# Nanobody variants against a PqqD family protein

The starting design was a 119-residue nanobody (VHH) that the prediction could not place reliably on its target, a PqqD family protein from Thermoproteota. Nothing was measured in the lab: the structures were predicted, and each outcome was judged from the computed interface.

Target sequence: MSEECRKYVIRVGDKEIFLGPDVMRVLHEYLHRPMSLEELARRLGLETWEEAYEVVKKVPAWALWTPLTMWILRLKKEGCISESEAAEA

Starting nanobody: QVQLQESGGGLVQAGGSLRLSCAASGYTSSIISTAWYRQAPGKEREFVAAITREGLPQYADSVKGRFTISRDNAKNTVYLQMNSLKPEDTAVYYCAAKYFDGQHLETYWGQGTQVTVSS

Backbone model:
Amino acid sequence: MSEECRKYVIRVGDKEIFLGPDVMRVLHEYLHRPMSLEELARRLGLETWEEAYEVVKKVPAWALWTPLTMWILRLKKEGCISESEAAEA
Amino acid sequence: QVQLQESGGGLVQAGGSLRLSCAASGYTSSIISTAWYRQAPGKEREFVAAITREGLPQYADSVKGRFTISRDNAKNTVYLQMNSLKPEDTAVYYCAAKYFDGQHLETYWGQGTQVTVSS
């Protein structure tokens, strides 16, 4: 992963989570539909609801306030995901 | 459990400045991010700026370098400093907050404040 794309990585304990299309789709679902922190943890591959809550607190403002499609385009434009990854999203 | 009140709008000449305020009341410690949106007549509401609890700002390209978002934790208030205003900035400005209720994230919106920039 390029150094410029490290800004899209958040740390939770010893884990690093890249805010790519799959993660952001799950977070977007959490932000707009009923989902518990326990379910969010499961969907993100985290062990505890506390870890999921850390993710929610650390998500950048632009990810919270922009549509998922604009986030995907941003990642593509900055070279942090491939064209095929962007198209699948 | 959160109420938002915008203030600071008004009429200003192009090139001028205004500072908008978004005062939060209620369970404000559960707000994780606050944003400003604006809506001009006949247009869709558009993102302007946002800030997290940690104070990390984000801006729309159209306002970057002219607008500054900040927060005052003691007053539970988020500010939007708008400099070098243009007629294109004329809109109703809304603040919004992402609020965590212990299980879910909710979005609360203020009522809006009018900003009018004359040439």
């Amino acid at each position: 992963m390029s150094e410029e794309c490290r800004k899209y990585v958040i740390r939770v304990g010893d884990k690093e989570i890249f805010l790519g299309p799959d993660v952001m789709r799950v977070l977007h679902e959490y932000l707009h539909r009923p989902m518990s922190l326990e379910e969010l943890a499961r969907r993100l591959g985290l062990e505890t609801w506390e870890e999921a809550y850390e993710v929610v607190k650390k998500v950048p403002a632009w990810a919270l306030w922009t549509p998922l499609t604009m986030w995907i385009l941003r990642l593509k434009k900055e070279g942090c995901i491939s064209e095929s990854e962007a198209a699948e999203a | 459990q959160v109420q938002l009140q915008e203030s600071g709008g008004g009429l200003v000449q192009a090139g001028g400045s205004l500072r908008l305020s978004c005062a939060a009341s209620g369970y404000t410690s559960s707000i994780i991010s606050t944003a400003w949106y604006r809506q001009a007549p006949g247009k869709e509401r558009e993102f302007v700026a946002a800030i997290t609890r940690e104070g990390l700002p984000q801006y729309a390209d159209s306002v970057k370098g002219r607008f500054t978002i900040s927060r005052d934790n003691a007053k539970n208030t988020v500010y939007l400093q708008m400099n070098s205003l243009k007629p294109e900035d004329t809109a109703v400005y809304y603040c919004a907050a992402k609020y965590f209720d212990g299980q879910h994230l909710e979005t609360y919106w203020g009522q809006g404040t009018q900003v009018t920039v004359s040439s």

Residues are numbered sequentially along each chain, not by an antibody scheme, and CDR1 to CDR3 are the binder's variable loops. A script made each mutant from the running best, initially the starting design.

1. Ala35Ile in CDR1 with Leu105Phe in CDR3 ranked worse than the starting design. Both mutations enlarged a hydrophobic side chain. Neither design had a dependable pose, so contacts could not explain the decline.

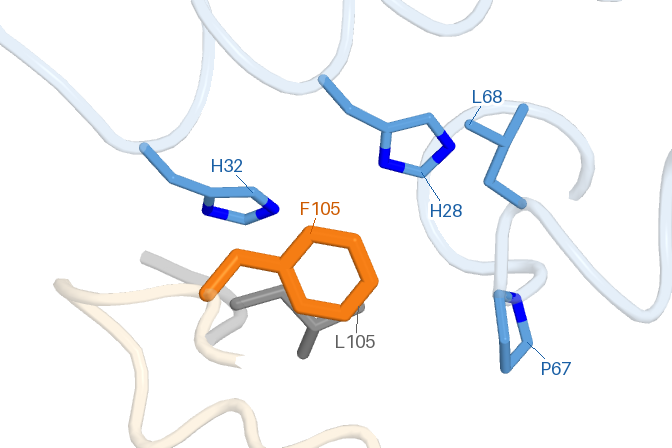
Binder Leu105Phe, with the old side chain in gray, the new one in orange, and target His28, His32, Pro67 and Leu68 in blue. Each close-up shows one of several predicted models, with close polar atoms joined by dashes; the text counts only contacts that most of the models share.

2. Ser33Lys in CDR1 with Leu105Lys underperformed the starting design in silico. Two long, positively charged side chains replaced a small polar one and a hydrophobic one. The binder's placement remained uncertain, leaving the cause unclear.

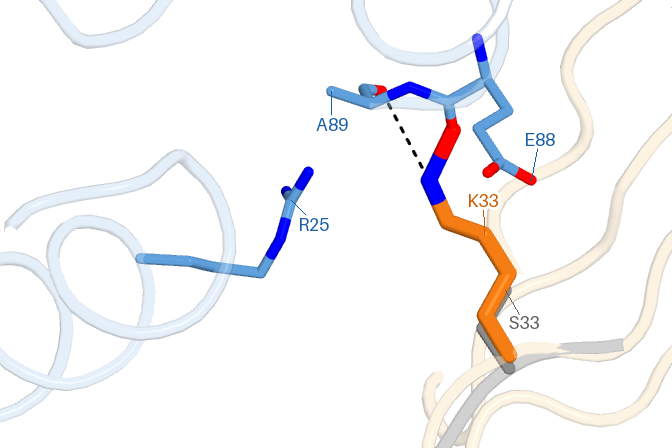
Binder Ser33Lys, shown with target Arg25, Glu88 and Ala89.

3. With Thr52Leu in CDR2 and His104Thr in CDR3, predicted affinity decreased. One mutation removed a hydroxyl and the other an imidazole ring, but there was again no reliable interface to interpret. The starting design remained the running best.

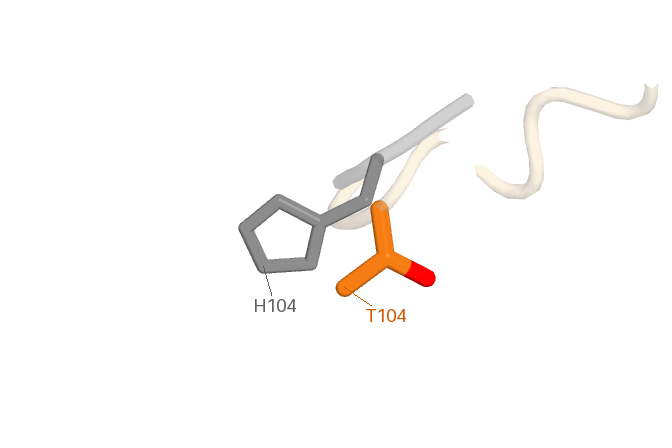
Binder His104Thr, with no target residue near enough to be drawn.

4. Gln58Asp in CDR2 was predicted to bind far more tightly and became the running best. The nanobody now took a well-defined pose, in which Asp58 lay against target Trp62 and formed a salt bridge with target Arg74. Neutral glutamine cannot make such an ion pair, so the shorter, negatively charged side chain probably helped fix the binder's orientation.

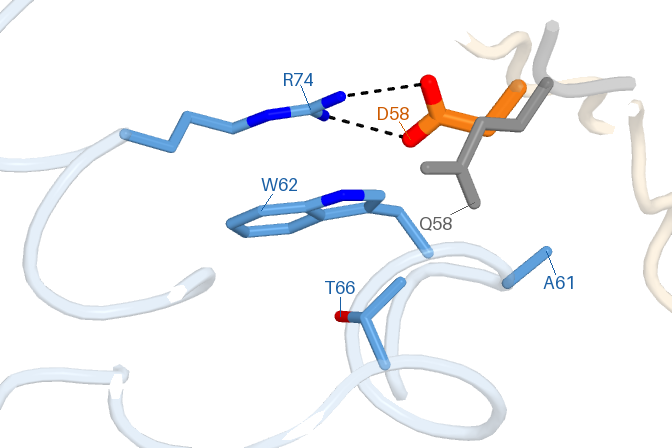
Binder Gln58Asp, shown with target Ala61, Trp62, Thr66 and Arg74.

5. Ala50Met in CDR2 ranked far worse than the running best. The methyl group of Ala50 had rested on target Trp65, and with methionine the binder could no longer be placed with confidence. The space beside the indole ring was probably too tight for a long side chain, even a hydrophobic one.

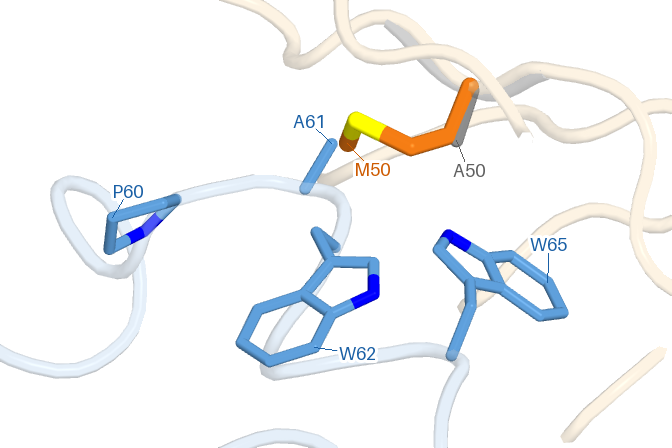
Binder Ala50Met, shown with target Pro60, Ala61, Trp62 and Trp65.

6. Ser33Trp with Asp58Leu was predicted to destabilize the complex severely. Ser33 had touched and hydrogen-bonded to target Trp65, while Asp58 had met target Trp62 and paired with target Arg74. The mutant had no settled pose. Tryptophan may have crowded a site suited to a small polar residue, and leucine could not form the salt bridge, but the two effects were not separable.

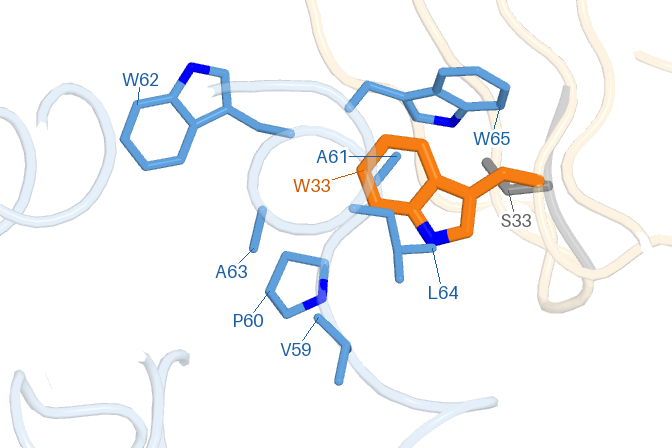
Binder Ser33Trp, shown with the target stretch from Val59 to Trp65.

7. Leu56Pro and Asp58Arg, both in CDR2, decreased predicted affinity sharply. Binder Leu56 had only grazed target Ala61, whereas Asp58 had held the salt bridge to target Arg74. The mutant's placement was unreliable. Arginine would be expected to repel that partner, although proline could also have distorted the loop.

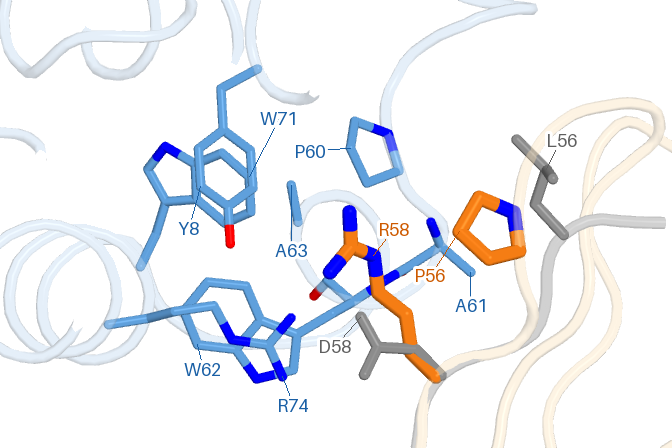
Binder Leu56Pro and Asp58Arg, with target residues including Ala61, Trp62, Trp71 and Arg74.

8. Glu54Leu in CDR2 with Lys98Asn in CDR3 underperformed by a wide margin in silico. Glu54 had made no consistent contact, but Lys98 had lain against target Trp65. No clear pose survived. Lysine's long hydrocarbon stem can cover an aromatic ring better than short, polar asparagine, which suggested a cause without excluding an effect of Glu54Leu.

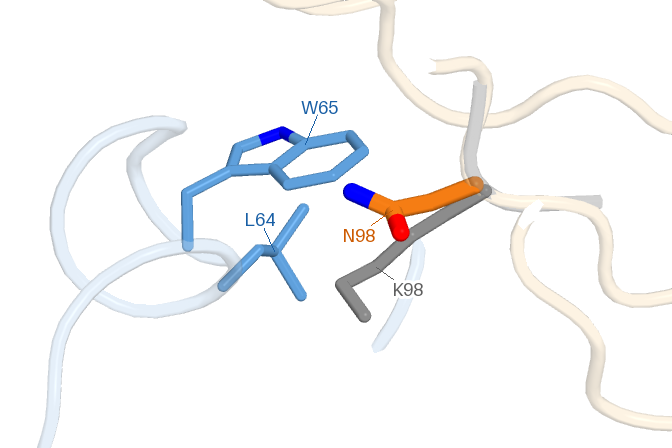
Binder Lys98Asn, shown with target Leu64 and Trp65.

9. Gln103Trp in CDR3 was predicted to bind much more weakly. Gln103 had hydrogen-bonded through its backbone to target Tyr30 and through its side chain to the backbone of target Leu37. With tryptophan the pose became uncertain, perhaps because a bulky, rigid ring could not fit so close to the target's main chain.

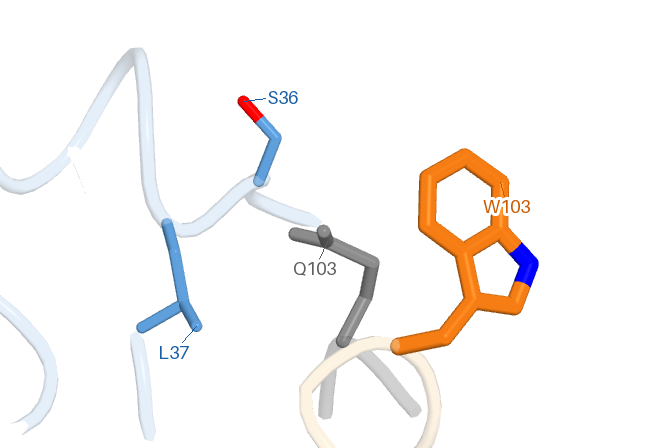
Binder Gln103Trp, shown with target Ser36 and Leu37.

10. Thr34His in CDR1 with Leu105Phe ranked much worse. Binder Thr34 had just brushed target Trp65, and Leu105 had nestled against target Tyr30, Leu31 and Val56. The mutant lacked a trustworthy pose. Phenylalanine preserved the hydrophobic character, so its shape may have been at fault, or histidine may have disturbed CDR1.

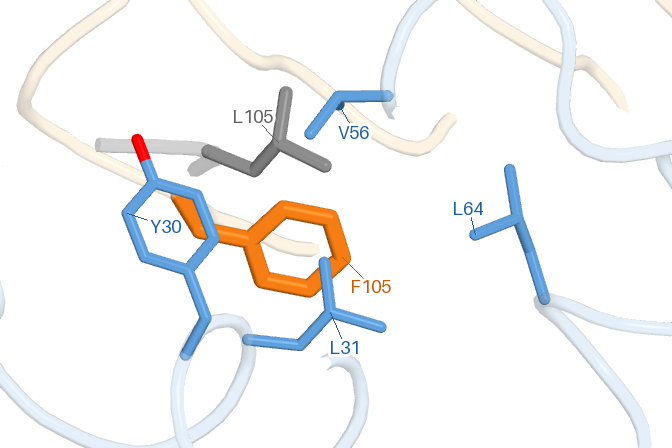
Binder Leu105Phe, shown with target Tyr30, Leu31, Val56 and Leu64.

11. Leu105Glu caused a large decrease in predicted affinity. Leucine's contacts with target Tyr30, Leu31 and Val56 gave way to an unresolved interface. A carboxylate is costly to bury without a partner, and this largely nonpolar patch probably offered little compensation.

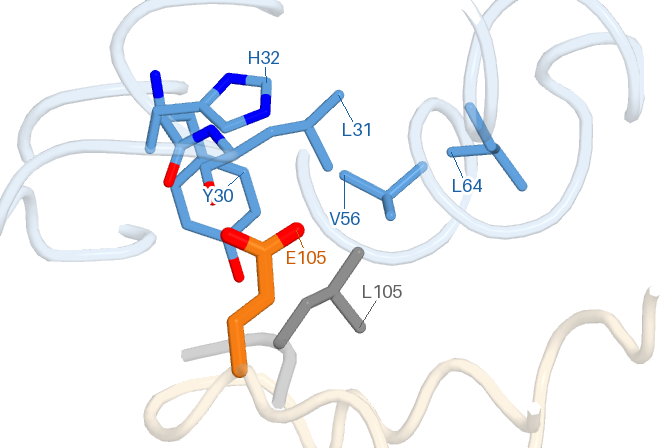
Binder Leu105Glu, shown with target Tyr30, Leu31, His32, Val56 and Leu64.

12. Together, Lys98Pro and Gln103Tyr were predicted to destabilize the complex greatly. Lys98 had contacted target Trp65, and Gln103 had hydrogen-bonded to target Tyr30 and Leu37, but the mutant could not be positioned reliably. Proline may have bent CDR3, and tyrosine may have been too bulky, as suspected for tryptophan. Mutant 4 remained the running best.

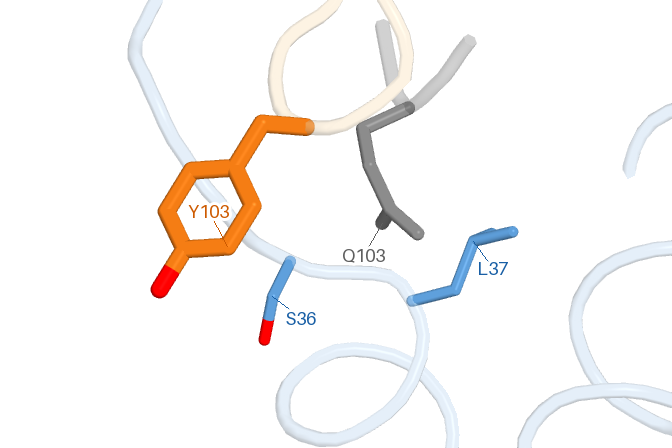
Binder Gln103Tyr, shown with target Ser36 and Leu37.

13. Gln103Gly with His104Tyr outperformed the running best in silico, and both were carried forward. His104 had only skimmed target Tyr30, Arg33 and Met35, whereas Tyr104 packed along the target loop of Pro34, Met35 and Ser36. Gly103 kept the backbone hydrogen bond to target Tyr30 but lost the bond to target Leu37. Elsewhere, binder Asp58 gained a hydrogen bond to the backbone of target Trp62, and binder Leu105 lost contact with target Val56. The larger ring's packing plausibly outweighed the losses, though neither mutation was tested alone.

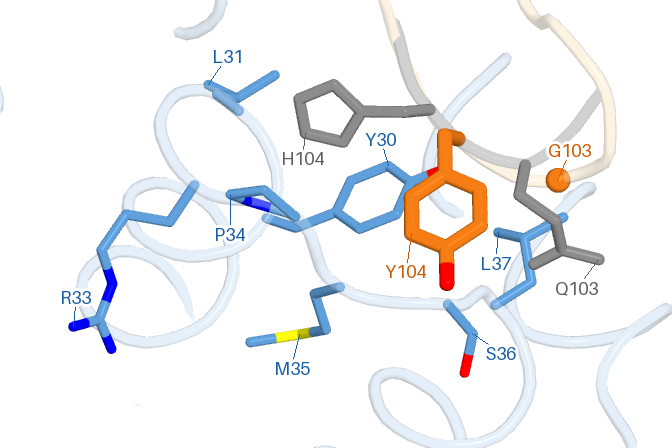
Binder Gln103Gly and His104Tyr, with target residues including Tyr30, Pro34, Met35, Ser36 and Leu37.

14. With Arg53Glu in CDR2 and Gly103Gln, predicted affinity increased, giving a new running best. Binder Arg53 had lacked a steady partner, while Glu53 lightly touched target Lys57, whose positive charge may have favored an acid. The restored Gln103 kept the bond to target Tyr30 and packed against target Ser36, Leu37 and Trp49. Its side chain hydrogen-bonded to the backbone of target Leu37 and Glu38, and its main chain also bonded to that of Leu37. These contacts offered a likely explanation, but the charge reversal could have contributed too.

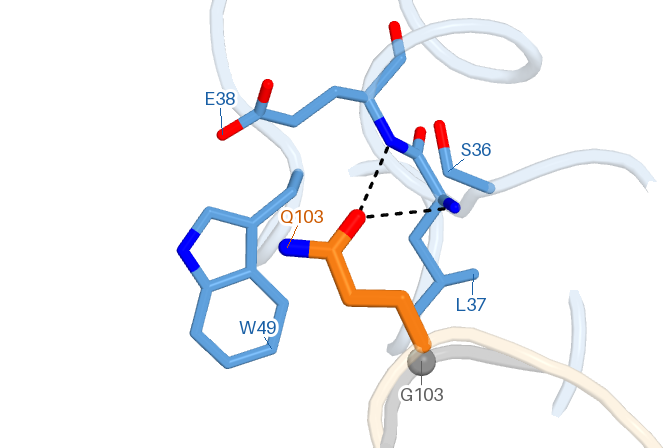
Binder Gly103Gln, shown with target Ser36, Leu37, Glu38 and Trp49.

15. Ala96Ile in CDR3 left predicted affinity about unchanged and was not kept. Both side chains sat against target Trp65. Binder Leu105 gained contact with target Leu31, but Asp58 lost its hydrogen bond to target Trp62, Lys98 its contact with target Leu64, and Thr107 its contact with target Trp65. The interface seemed to absorb the extra bulk by rearranging, without net benefit.

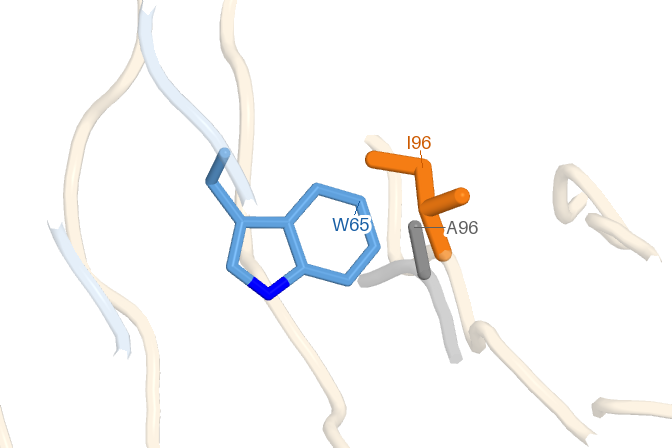
Binder Ala96Ile, shown with target Trp65.

16. Thr52Trp with Asp58Leu ranked far worse than the running best. Thr52 had rested on target Ala61, and Asp58 had engaged target Trp62 and Arg74. No convincing pose remained. Leucine could supply neither aspartate's hydrogen bond nor its salt bridge, and tryptophan may have overfilled the space beside target Ala61.

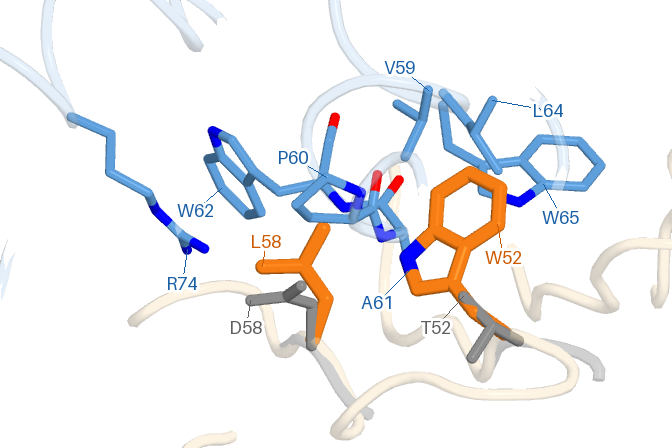
Binder Thr52Trp and Asp58Leu, with target residues including Ala61, Trp62, Trp65 and Arg74.

17. The mutant carrying Ile32Leu in CDR1 and Lys98Phe was predicted to bind far more weakly and was dropped. Ile32 had contacted target Leu64, and Lys98 target Leu64 and Trp65. The binder moved to a different pose, with Leu32 against target Lys7 and Phe98 against target Pro60. The new shapes may have fitted the earlier site poorly, though the shift could not be assigned to either mutation.

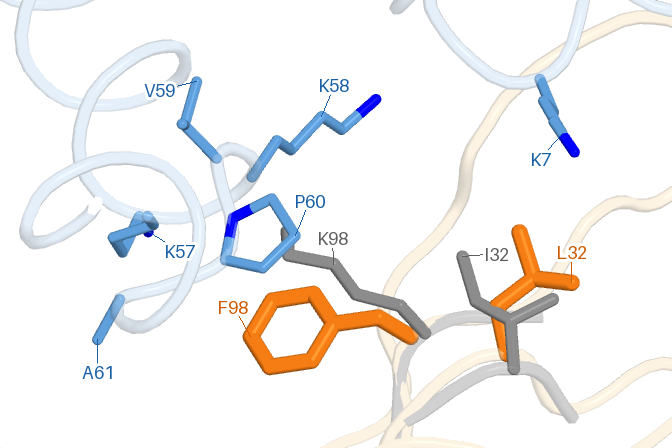
Binder Ile32Leu and Lys98Phe, shown with target Lys7 and the target stretch from Lys57 to Ala61.

The best design overall was mutant 14, which ranked far better than the start and had a confidently predicted interface. It differed from the start by Arg53Glu, Gln58Asp and His104Tyr.

Final nanobody: QVQLQESGGGLVQAGGSLRLSCAASGYTSSIISTAWYRQAPGKEREFVAAITEEGLPDYADSVKGRFTISRDNAKNTVYLQMNSLKPEDTAVYYCAAKYFDGQYLETYWGQGTQVTVSS

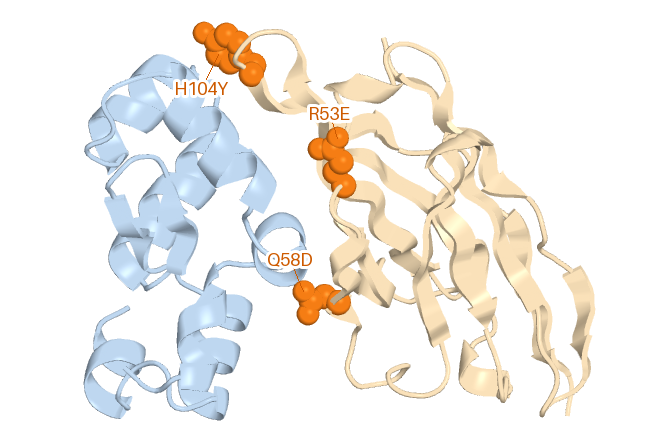
The whole final complex, with the target in pale blue, the binder in pale orange and the side chains that differ from the start as orange spheres.

The predictions favored a binder that enclosed target Trp65. Binder Ser33, Ala35, Ala50, Ala96, Lys98 and Thr107 surrounded it, together with framework Tyr37 and Phe47, and Ser33 and Tyr37 added hydrogen bonds. Alongside, binder Ile32 and Thr52 covered target Leu64 and Ala61. Binder position 50 appeared to need a small side chain, whereas position 96 tolerated isoleucine. The clearest preference was for aspartate at binder position 58, opposite target Arg74, which also lay near the like charge of binder Lys64.

On a second patch, the predictions favored a CDR3 combining packing with hydrogen bonds. This meant glutamine at 103 to reach the backbone of target Leu37 and Glu38, tyrosine at 104 along target Pro34 to Ser36, and hydrophobic leucine at 105 against target Tyr30. Binder Phe100, never varied, covered target Tyr30, Leu37, Tyr53 and Val56. Binder Tyr104 and Glu53 were supported only by paired mutations.

The changes to avoid, judging from single mutants, were a long side chain at binder position 50, a large ring at 103 and a negative charge at 105. Every replacement of binder Asp58 or Lys98 also ranked far worse, as did tryptophan at 33 or 52, although each came with a second mutation.